The target is a nucleic acid-binding protein from Pseudanabaena.

Target sequence: MSLWILDTNHIRYLQNSHPNILKRLVVANPKDVAITDITAEEQIRGWLKFMDVKSERCVWAYKGFRDTLAYLGTINILNFDENAYQIYLDLKKQLTNRVGTKDLQIAAIALSVGGIVVTSNYKDFGQVPNLPIEDWTL

Starting nanobody, numbered sequentially along the chain: QVQLVESGGGLVRPGGSLRLSCAASGSLAWLKRMGWYRQAPGKQRELVARITSDGSTNYADSVKGRFTISRDNAKNAVYLQMNSLKPEDTAVYYCNALFRFFVEIDYWGQGTQVTVSS

Here is the predicted structure of the unmutated complex.
């Protein structure tokens, strides 16, 4: 039984109407699809820059923020927990600065649960030993 | 892509009944809600009935008490039972589904004709 973990860029591509990601996604069972805390953080961060009382759209931004929080509570989000953190530290030693911090965190989470990283960034994720990778943009 | 295929339309006399079916490709578990809309010639498409993933339903006032929406997750399908049909129910009936995963996407079926005539 496979657990597919979409990286942050796949969520961004989906939000920009990428047809191949959507096609693959709709035939999967939602229980087998996840994102990580890393991606959840980026979704929240996307609202923070609009949550400015000087903006004419600040009420809209605060509503979007609340709606996003509620929505994230309904989907499968994998935690960057102590086990993932220890794997991250090992990966950081092995790979030094060849893979960015957020990508290493995603990879560490995936390894900790035996999941498949769904990414188009094979250049970076492919450097991680024993990490299954799929690209749903293809 | 979620594909929606309607069936069950046809010609029926006033007071009759029809049952519309909408089969969905893909998993219904992705769908926040499904529903039926209708469009009569020269009119705008209007909501008839809607069912959310938690089972809550909503009906247009013109069909309350006569129409019942239901879903069968095992068959990946949504139904509209239409009783006590009236000539003003004549329309093309469209199945609609709202997919939600970081985006919301409305999917529409091709429509099925319902004609209520003497």
């Amino acid at each position: 039984m496979s657990l597919w973990i979409l990286d942050t860029n796949h969520i961004r591509y989906l939000q920009n109407s990428h047809p191949n990601i959507l096609k693959r996604l709709v035939v999967a069972n939602p229980k087998d699809v996840a994102i990580t805390d890393i991606t959840a953080e980026e979704q929240i961060r996307g609202w923070l820059k609009f949550m400015d009382v000087k903006s004419e759209r600040c009420v809209w931004a605060y509503k979007g923020f609340r709606d996003t929080l509620a929505y994230l509570g309904t989907i499968n989000i994998l935690n960057f927990d102590e086990n993932a953190y220890q794997i991250y530290l090992d990966l950081k030693k092995q790979l030094t600065n060849r893979v960015g911090t957020k990508d290493l965190q995603i990879a560490a989470i995936a390894l900790s649960v035996g999941g498949i990283v769904v990414t188009s960034n094979y250049k970076d994720f492919g450097q991680v030993p024993n990490l299954p990778i799929e690209d749903w943009t293809l | 892509q979620v594909q929606l295929v309607e069936s069950g339309g046809g010609l029926v006399r006033p007071g009759g009944s029809l049952r519309l079916s909408c089969a969905a490709s893909g998993s219904l578990a992705w769908l926040k809600r499904m529903g039926w809309y209708r469009q009569a010639p020269g009119k705008q498409r209007e909501l008839v009935a809607r069912i959310t993933s938690d089972g809550s339903t909503n009906y247009a006032d013109s069909v309350k008490g006569r129409f019942t929406i239901s879903r069968d997750n095992a068959k990946n399908a949504v139904y509209l039972q239409m009783n006590s049909l009236k000539p003003e129910d004549t329309a093309v009936y469209y199945c609609n589904a709202l997919f939600r995963f970081f985006v919301e996407i409305d999917y529409w079926g091709q429509g099925t004709q319902v004609t209520v005539s003497s």

All structures here are computed, and every change in binding is a prediction rather than a measurement.

The first step, Phe102→His in the binder's CDR3, underperforms the starting design by a wide margin in silico. Phe102 lies against the target's Ile11, Gln15, Ile35, Gln43, Tyr71, Leu72 and Ile75, and its backbone hydrogen-bonds to Tyr71. The histidine variant cannot be placed reliably, perhaps because a smaller, polar ring suits this largely hydrophobic pocket poorly. The starting design remains the reference, the best so far, on which each step builds.

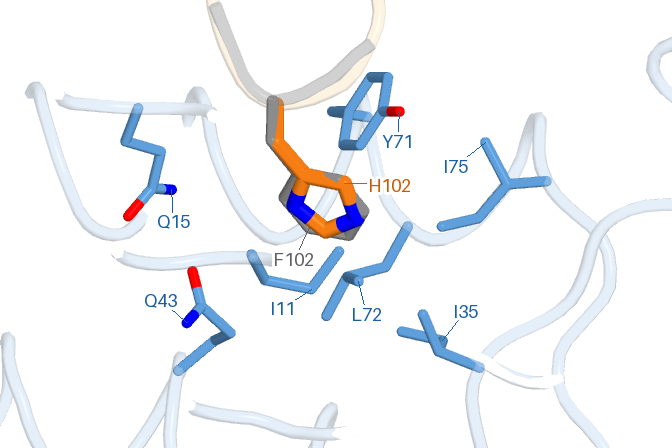
Phe102→His, with the old side chain in gray, the new one in orange and target residues, including Ile11, Ile35 and Tyr71, in blue. Throughout, dashed lines are the polar contacts of just the one model drawn; a bond that most other predictions lack is treated as absent in the text.

Ala29→Leu + Leu31→Phe, both in CDR1, ranks better and becomes the reference. The binder's residue 29 rests on the target's Pro30 before and after, while residue 31 makes no consistent target contact in either form. Leucine may cover more of the proline ring than alanine does, but the gain cannot be assigned to either substitution alone.

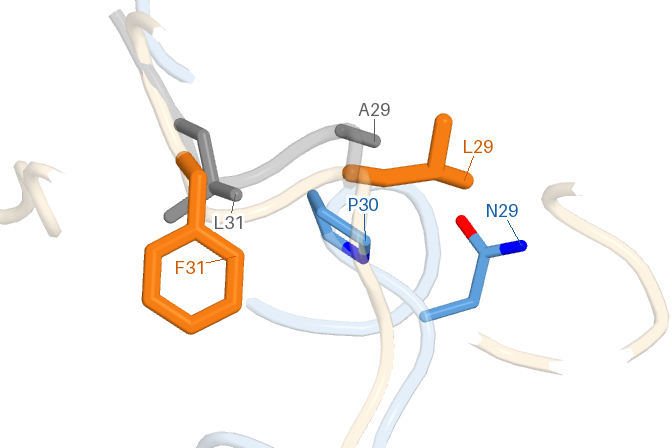
Ala29→Leu + Leu31→Phe, shown with the target's Asn29 and Pro30.

Ser27→Phe is predicted to be severely damaging and is discarded. In the reference, this CDR1 serine shares a backbone-to-backbone hydrogen bond with the target's Val26. That bond does not use the side chain, so the ring may instead crowd the site or reshape the loop, though the variant gives no trustworthy pose to check this against.

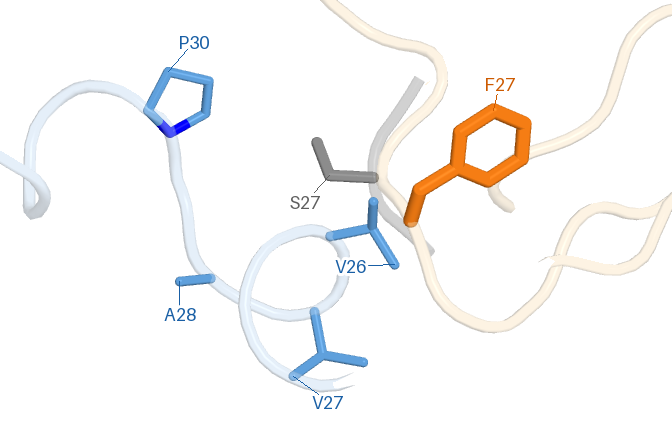
Ser27→Phe, with the variant laid onto the earlier design's pose beside the target's Val26, Val27, Ala28 and Pro30.

With Arg100→Lys in CDR3, the design is expected to be a stronger binder, and it takes over as the reference. Both side chains lie against the target's Tyr71, and both offer a long aliphatic stem ending in a positive charge, which suits an aromatic neighbor. The contacts do not explain the preference for lysine.

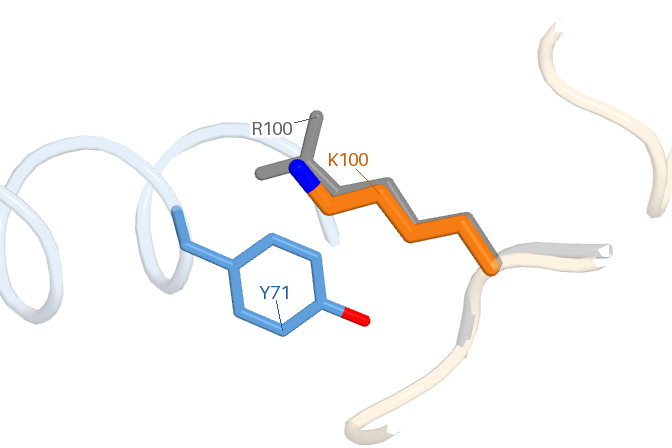
Arg100→Lys next to the target's Tyr71.

Ser27→Gly + Phe99→Tyr ranks far worse and is dropped. In the reference, Ser27 makes its backbone bond to the target's Val26, and Phe99 of CDR3 covers the target's Leu22, Leu25 and Val26. The variant's binding mode is uncertain. Glycine could loosen CDR1, and tyrosine could push a hydroxyl onto a nonpolar surface, but the two effects cannot be separated.

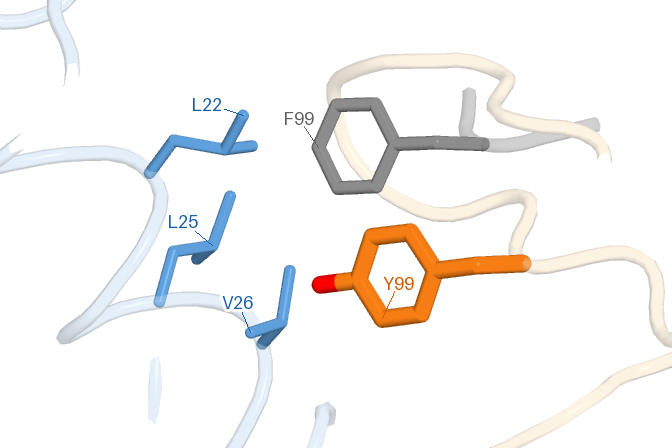
Phe99→Tyr with the target's Leu22, Leu25 and Val26.

Phe99→Trp heavily underperforms in silico, so phenylalanine stays. The indole still reaches the target's Leu22, Leu25 and Val26, and the losses appear further along CDR3, where Phe102 leaves the target's Gln15 and Val103 leaves Leu14. The larger ring seems to be accommodated at the expense of the rest of the loop.

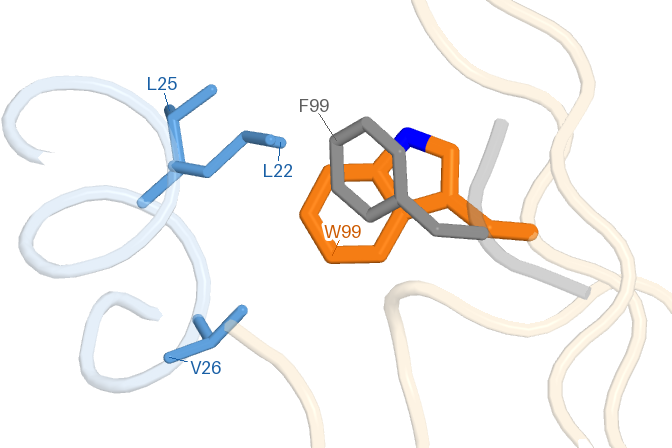
Phe99→Trp against the target's Leu22, Leu25 and Val26.

Leu29→Asp + Phe102→Leu is expected to give a much weaker binder and is not kept. Asp29 still meets the target's Pro30, but brings a charge to a nonpolar contact. Leu102 retains Ile11, Gln15 and Tyr71 and adds Leu14, yet gives up Ile35, Gln43, Leu72, Ile75 and the backbone hydrogen bond. Nearby, the binder's Lys100 loses Tyr71, and Val103 trades Leu14 for Gln15. The poorly filled pocket is a likely cause, though the aspartate may contribute.

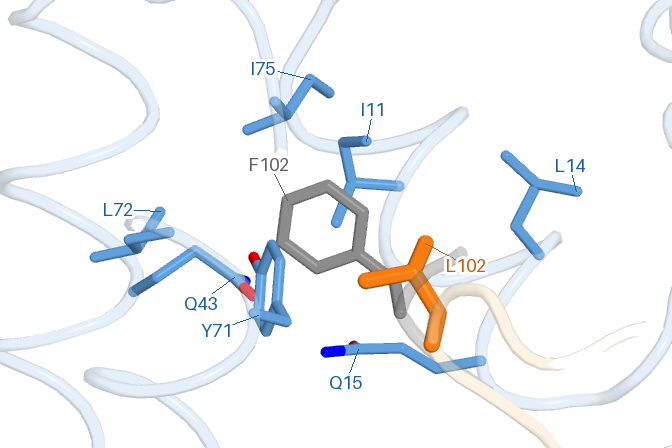
Phe102→Leu among target residues including Ile11, Leu14, Gln15 and Tyr71.

Gly26→Ile in CDR1 outperforms the reference in silico and replaces it. The glycine only grazes the target's Val26 and Val27, whereas isoleucine settles against Val26, and in CDR3 Val103 picks up Gln15. In exchange, the binder's Ser27 loses its backbone bond to Val26, Trp30 loses its hydrogen bond to the backbone of Leu25, and Phe99 comes off Leu25. The added hydrophobic packing apparently outweighs these losses, which suggests that neither hydrogen bond is essential.

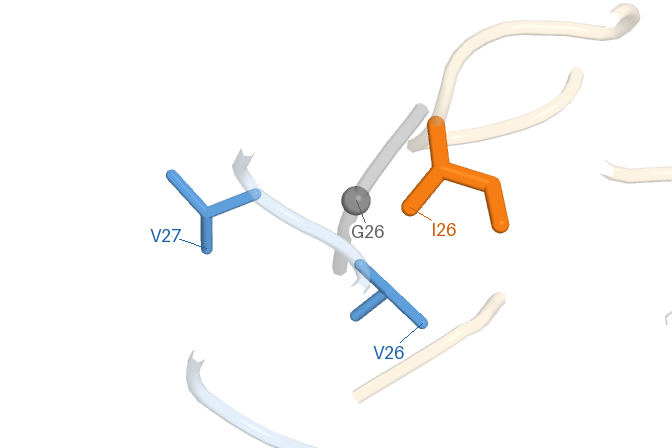
Gly26→Ile beside the target's Val26 and Val27.

Lys100→Thr + Ile105→Phe, both in CDR3, ranks worse and is set aside. Threonine hardly reaches the target's Tyr71, on which the longer lysine rests, while Phe105 contacts Leu22 just as isoleucine does. The thinner contact with Tyr71 is the visible loss, but a cost from the bulkier ring cannot be excluded.

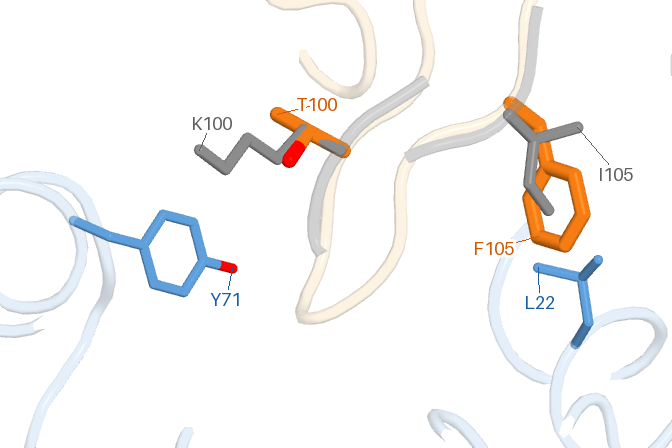
Lys100→Thr + Ile105→Phe with the target's Tyr71 and Leu22.

Val103→Pro is predicted to be highly damaging, and the reference stands. Valine touches the target's Leu14 and Gln15, but proline keeps only Gln15, and the binder shifts on the target. Its Phe101 gains Ile75 and loses Val33, Lys100 leaves Tyr71, and the framework residue Val2 leaves Val26. Proline restricts the backbone and removes its amide hydrogen, which probably distorts CDR3 right beside Phe102.

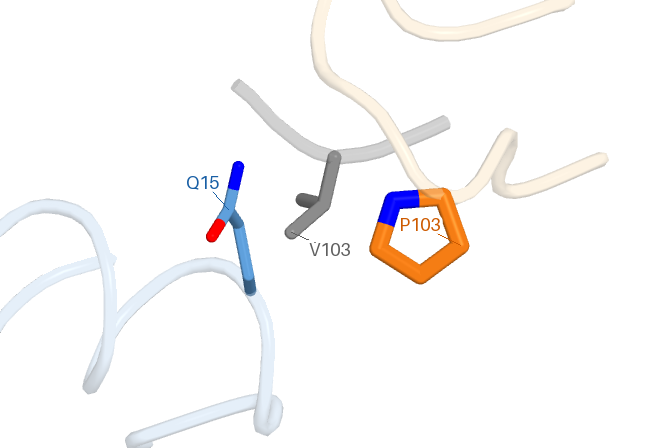
Val103→Pro near the target's Gln15, with the old binder laid onto the new pose.

Ile105→Leu is predicted to be tolerated, ranking about level with the reference, which keeps its isoleucine. Either side chain rests on the target's Leu22. This contact seems to accept a medium-sized aliphatic residue regardless of where it branches.

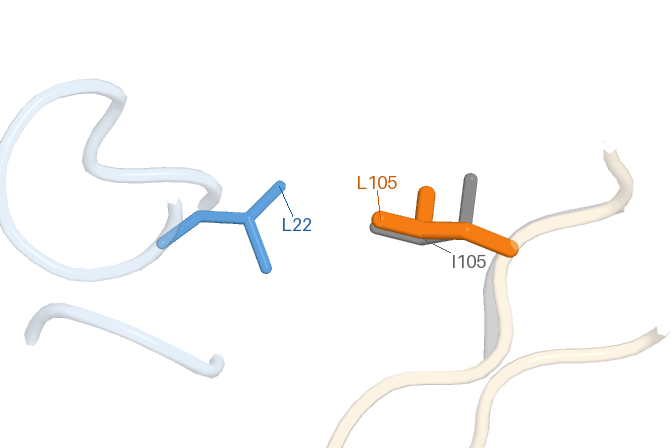
Ile105→Leu at the target's Leu22.

Phe102→His, now made on the current reference, again ranks far worse and is rejected. This time there is a pose to inspect. Histidine keeps the target's Ile11, Gln15 and Tyr71, preserves the backbone bond to Tyr71 and forms a hydrogen bond to Gln43, but no longer packs against Ile35, Leu72 or Ile75. The new polar interaction appears to be poor compensation for those hydrophobic contacts.

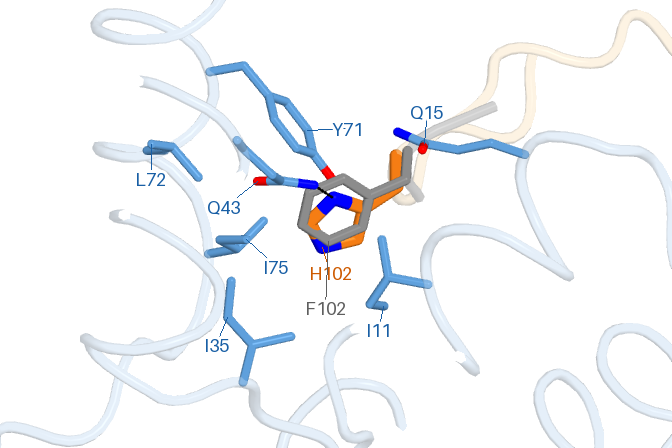
Phe102→His among target residues including Ile35, Gln43, Tyr71, Leu72 and Ile75.

Phe102→Ile is expected to make a far weaker binder, so it is not carried forward. Like leucine, isoleucine contacts the target's Ile11, Leu14, Gln15 and Tyr71 while missing Ile35, Gln43, Leu72, Ile75 and the backbone bond. Its neighbors change too: Phe101 exchanges Ile11 for Ile75, Lys100 loses Tyr71, and Val103 loses Leu14. Since this substitution comes alone, it suggests that hydrophobicity is not enough, and that the pocket needs the reach and flat shape of the phenyl ring.

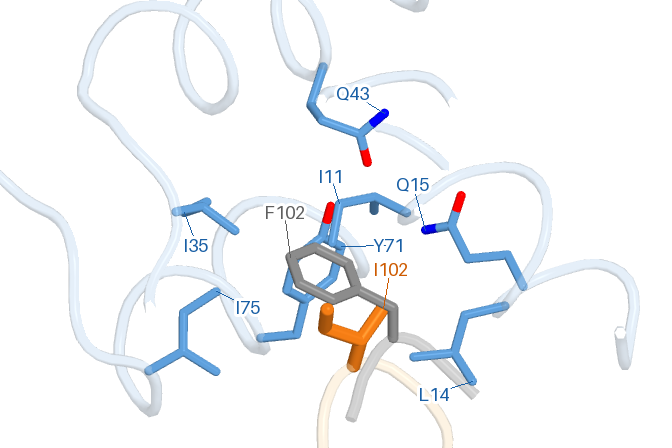
Phe102→Ile with target residues including Ile11, Leu14, Gln15 and Tyr71.

Phe99→Met underperforms in silico and is left behind. Methionine keeps the contacts with the target's Leu22 and Val26, although the binder's Val103 loses Gln15. A flexible chain may fill this space less well than a rigid ring. The predicted penalty is milder than for tryptophan, but phenylalanine seems a better fit than either.

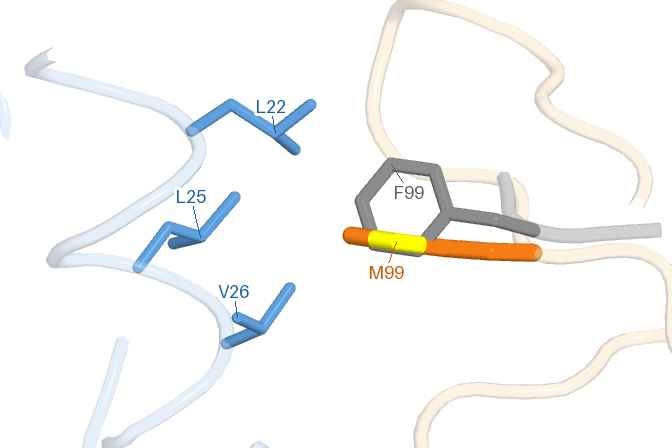
Phe99→Met beside the target's Leu22, Leu25 and Val26.

Trp30→Val + Phe102→Met ranks far below the reference and is discarded. Trp30 of CDR1 spreads over the target's Leu25, Val26, Pro30 and Val33 and hydrogen-bonds to the backbone of Ala28, whereas valine merely brushes Val26. Met102 keeps Ile75 and the backbone bond to Tyr71, but otherwise moves over to Leu14, Leu25 and Val33. As the binder slides, its Val2 and Leu29 lose their contacts, Phe99 swaps Leu22 for Leu25, and Phe101 reaches Pro30. Two large aromatic side chains go at once, so neither can be blamed alone.

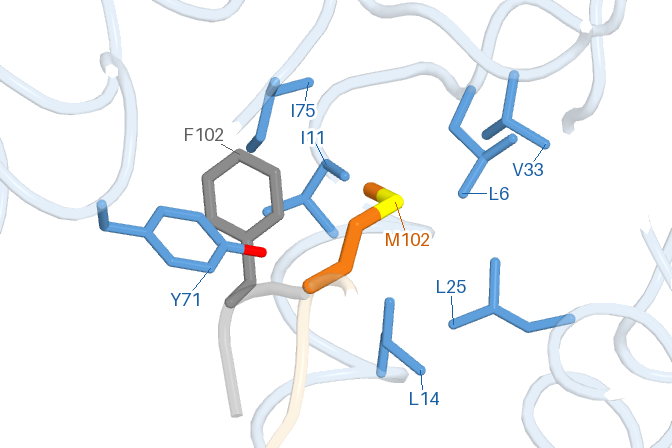
Phe102→Met with target residues including Leu14, Leu25, Val33, Tyr71 and Ile75.

For Ser27→Gly + Phe101→Glu, the prediction is severe damage, and the reference is unchanged. Ser27 by now only skims the target's Pro30, while Phe101 of CDR3 sits among Ile11, Leu14, Leu25 and Val33. No dependable pose emerges for the variant. Burying a carboxylate among those residues would be costly, but the glycine may also matter, since the other variant carrying it cannot be placed either.

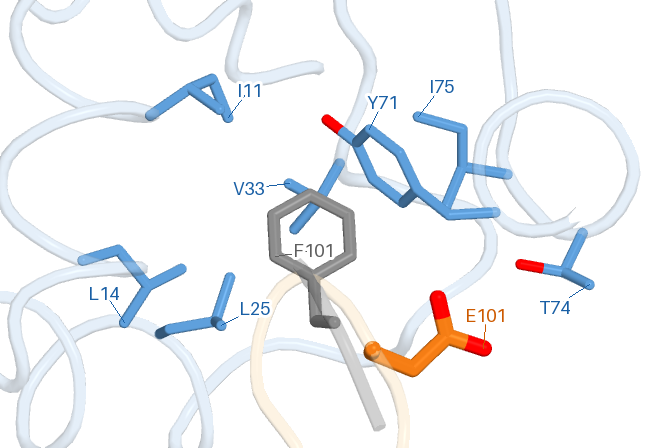
Phe101→Glu among target residues including Ile11, Leu14, Leu25 and Val33.

Phe102→Thr greatly underperforms in silico and is not adopted. Of all the phenyl ring's partners, the short, polar threonine retains only a faint touch on the target's Tyr71. The binder repositions: Trp30 gains contact with Ala28 and a hydrogen bond to the backbone of Val26, and Lys32 meets Thr74, while Val2 loses Val26, Lys100 loses Tyr71 and Phe101 loses Leu25. Phe102 thus appears to hold the whole binder in register.

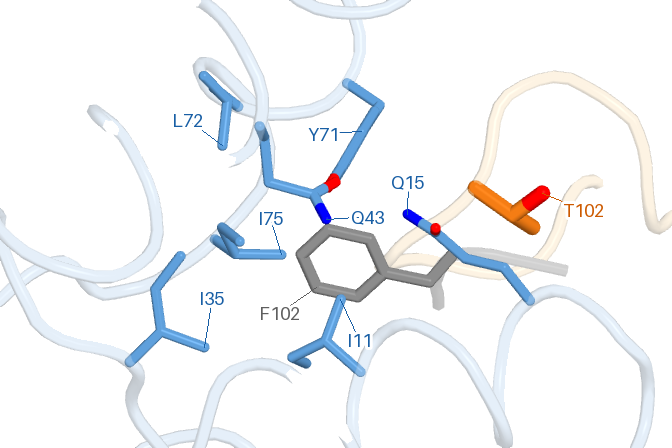
Phe102→Thr with target residues including Ile11, Ile35, Tyr71 and Leu72.

The best design overall carries Gly26→Ile + Ala29→Leu + Leu31→Phe + Arg100→Lys. It ranks far better than the starting nanobody in silico, and its interface is predicted with confidence.

Final sequence: QVQLVESGGGLVRPGGSLRLSCAASISLLWFKRMGWYRQAPGKQRELVARITSDGSTNYADSVKGRFTISRDNAKNAVYLQMNSLKPEDTAVYYCNALFKFFVEIDYWGQGTQVTVSS

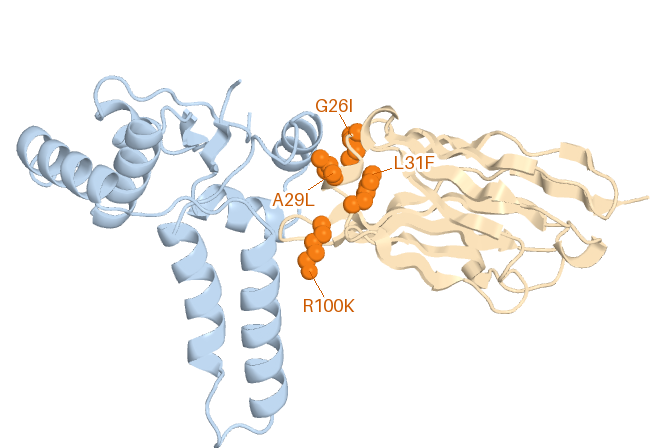
The whole final complex, with the target in pale blue, the binder in pale orange and the side chains that differ from the start as orange spheres.

For this target, the predictions favor a binder that covers a mostly helical, hydrophobic surface with well-fitted nonpolar side chains. The clearest preference is for phenylalanine at binder position 102, in the pocket lined by the target's Ile11, Ile35, Tyr71, Leu72 and Ile75. Phenylalanine is also preferred at 99, over Leu22 and Val26. Phe101 and Trp30 cover the surface around Leu25 and Val33 and look worth keeping, although each is changed only alongside another residue.

Around this core, the predictions favor isoleucine at binder position 26 against the target's Val26, leucine at 29 on Pro30 (tested together with Phe31), lysine at 100 along Tyr71, valine at 103 by Leu14 and Gln15, and isoleucine or leucine at 105 on Leu22. They argue against smaller or polar residues at 102, tryptophan or methionine at 99, proline at 103 and a bulky ring at 27. Less certainly, they also discourage glycine at 27, a short side chain at 100 and negative charges at the nonpolar contacts of 29 and 101.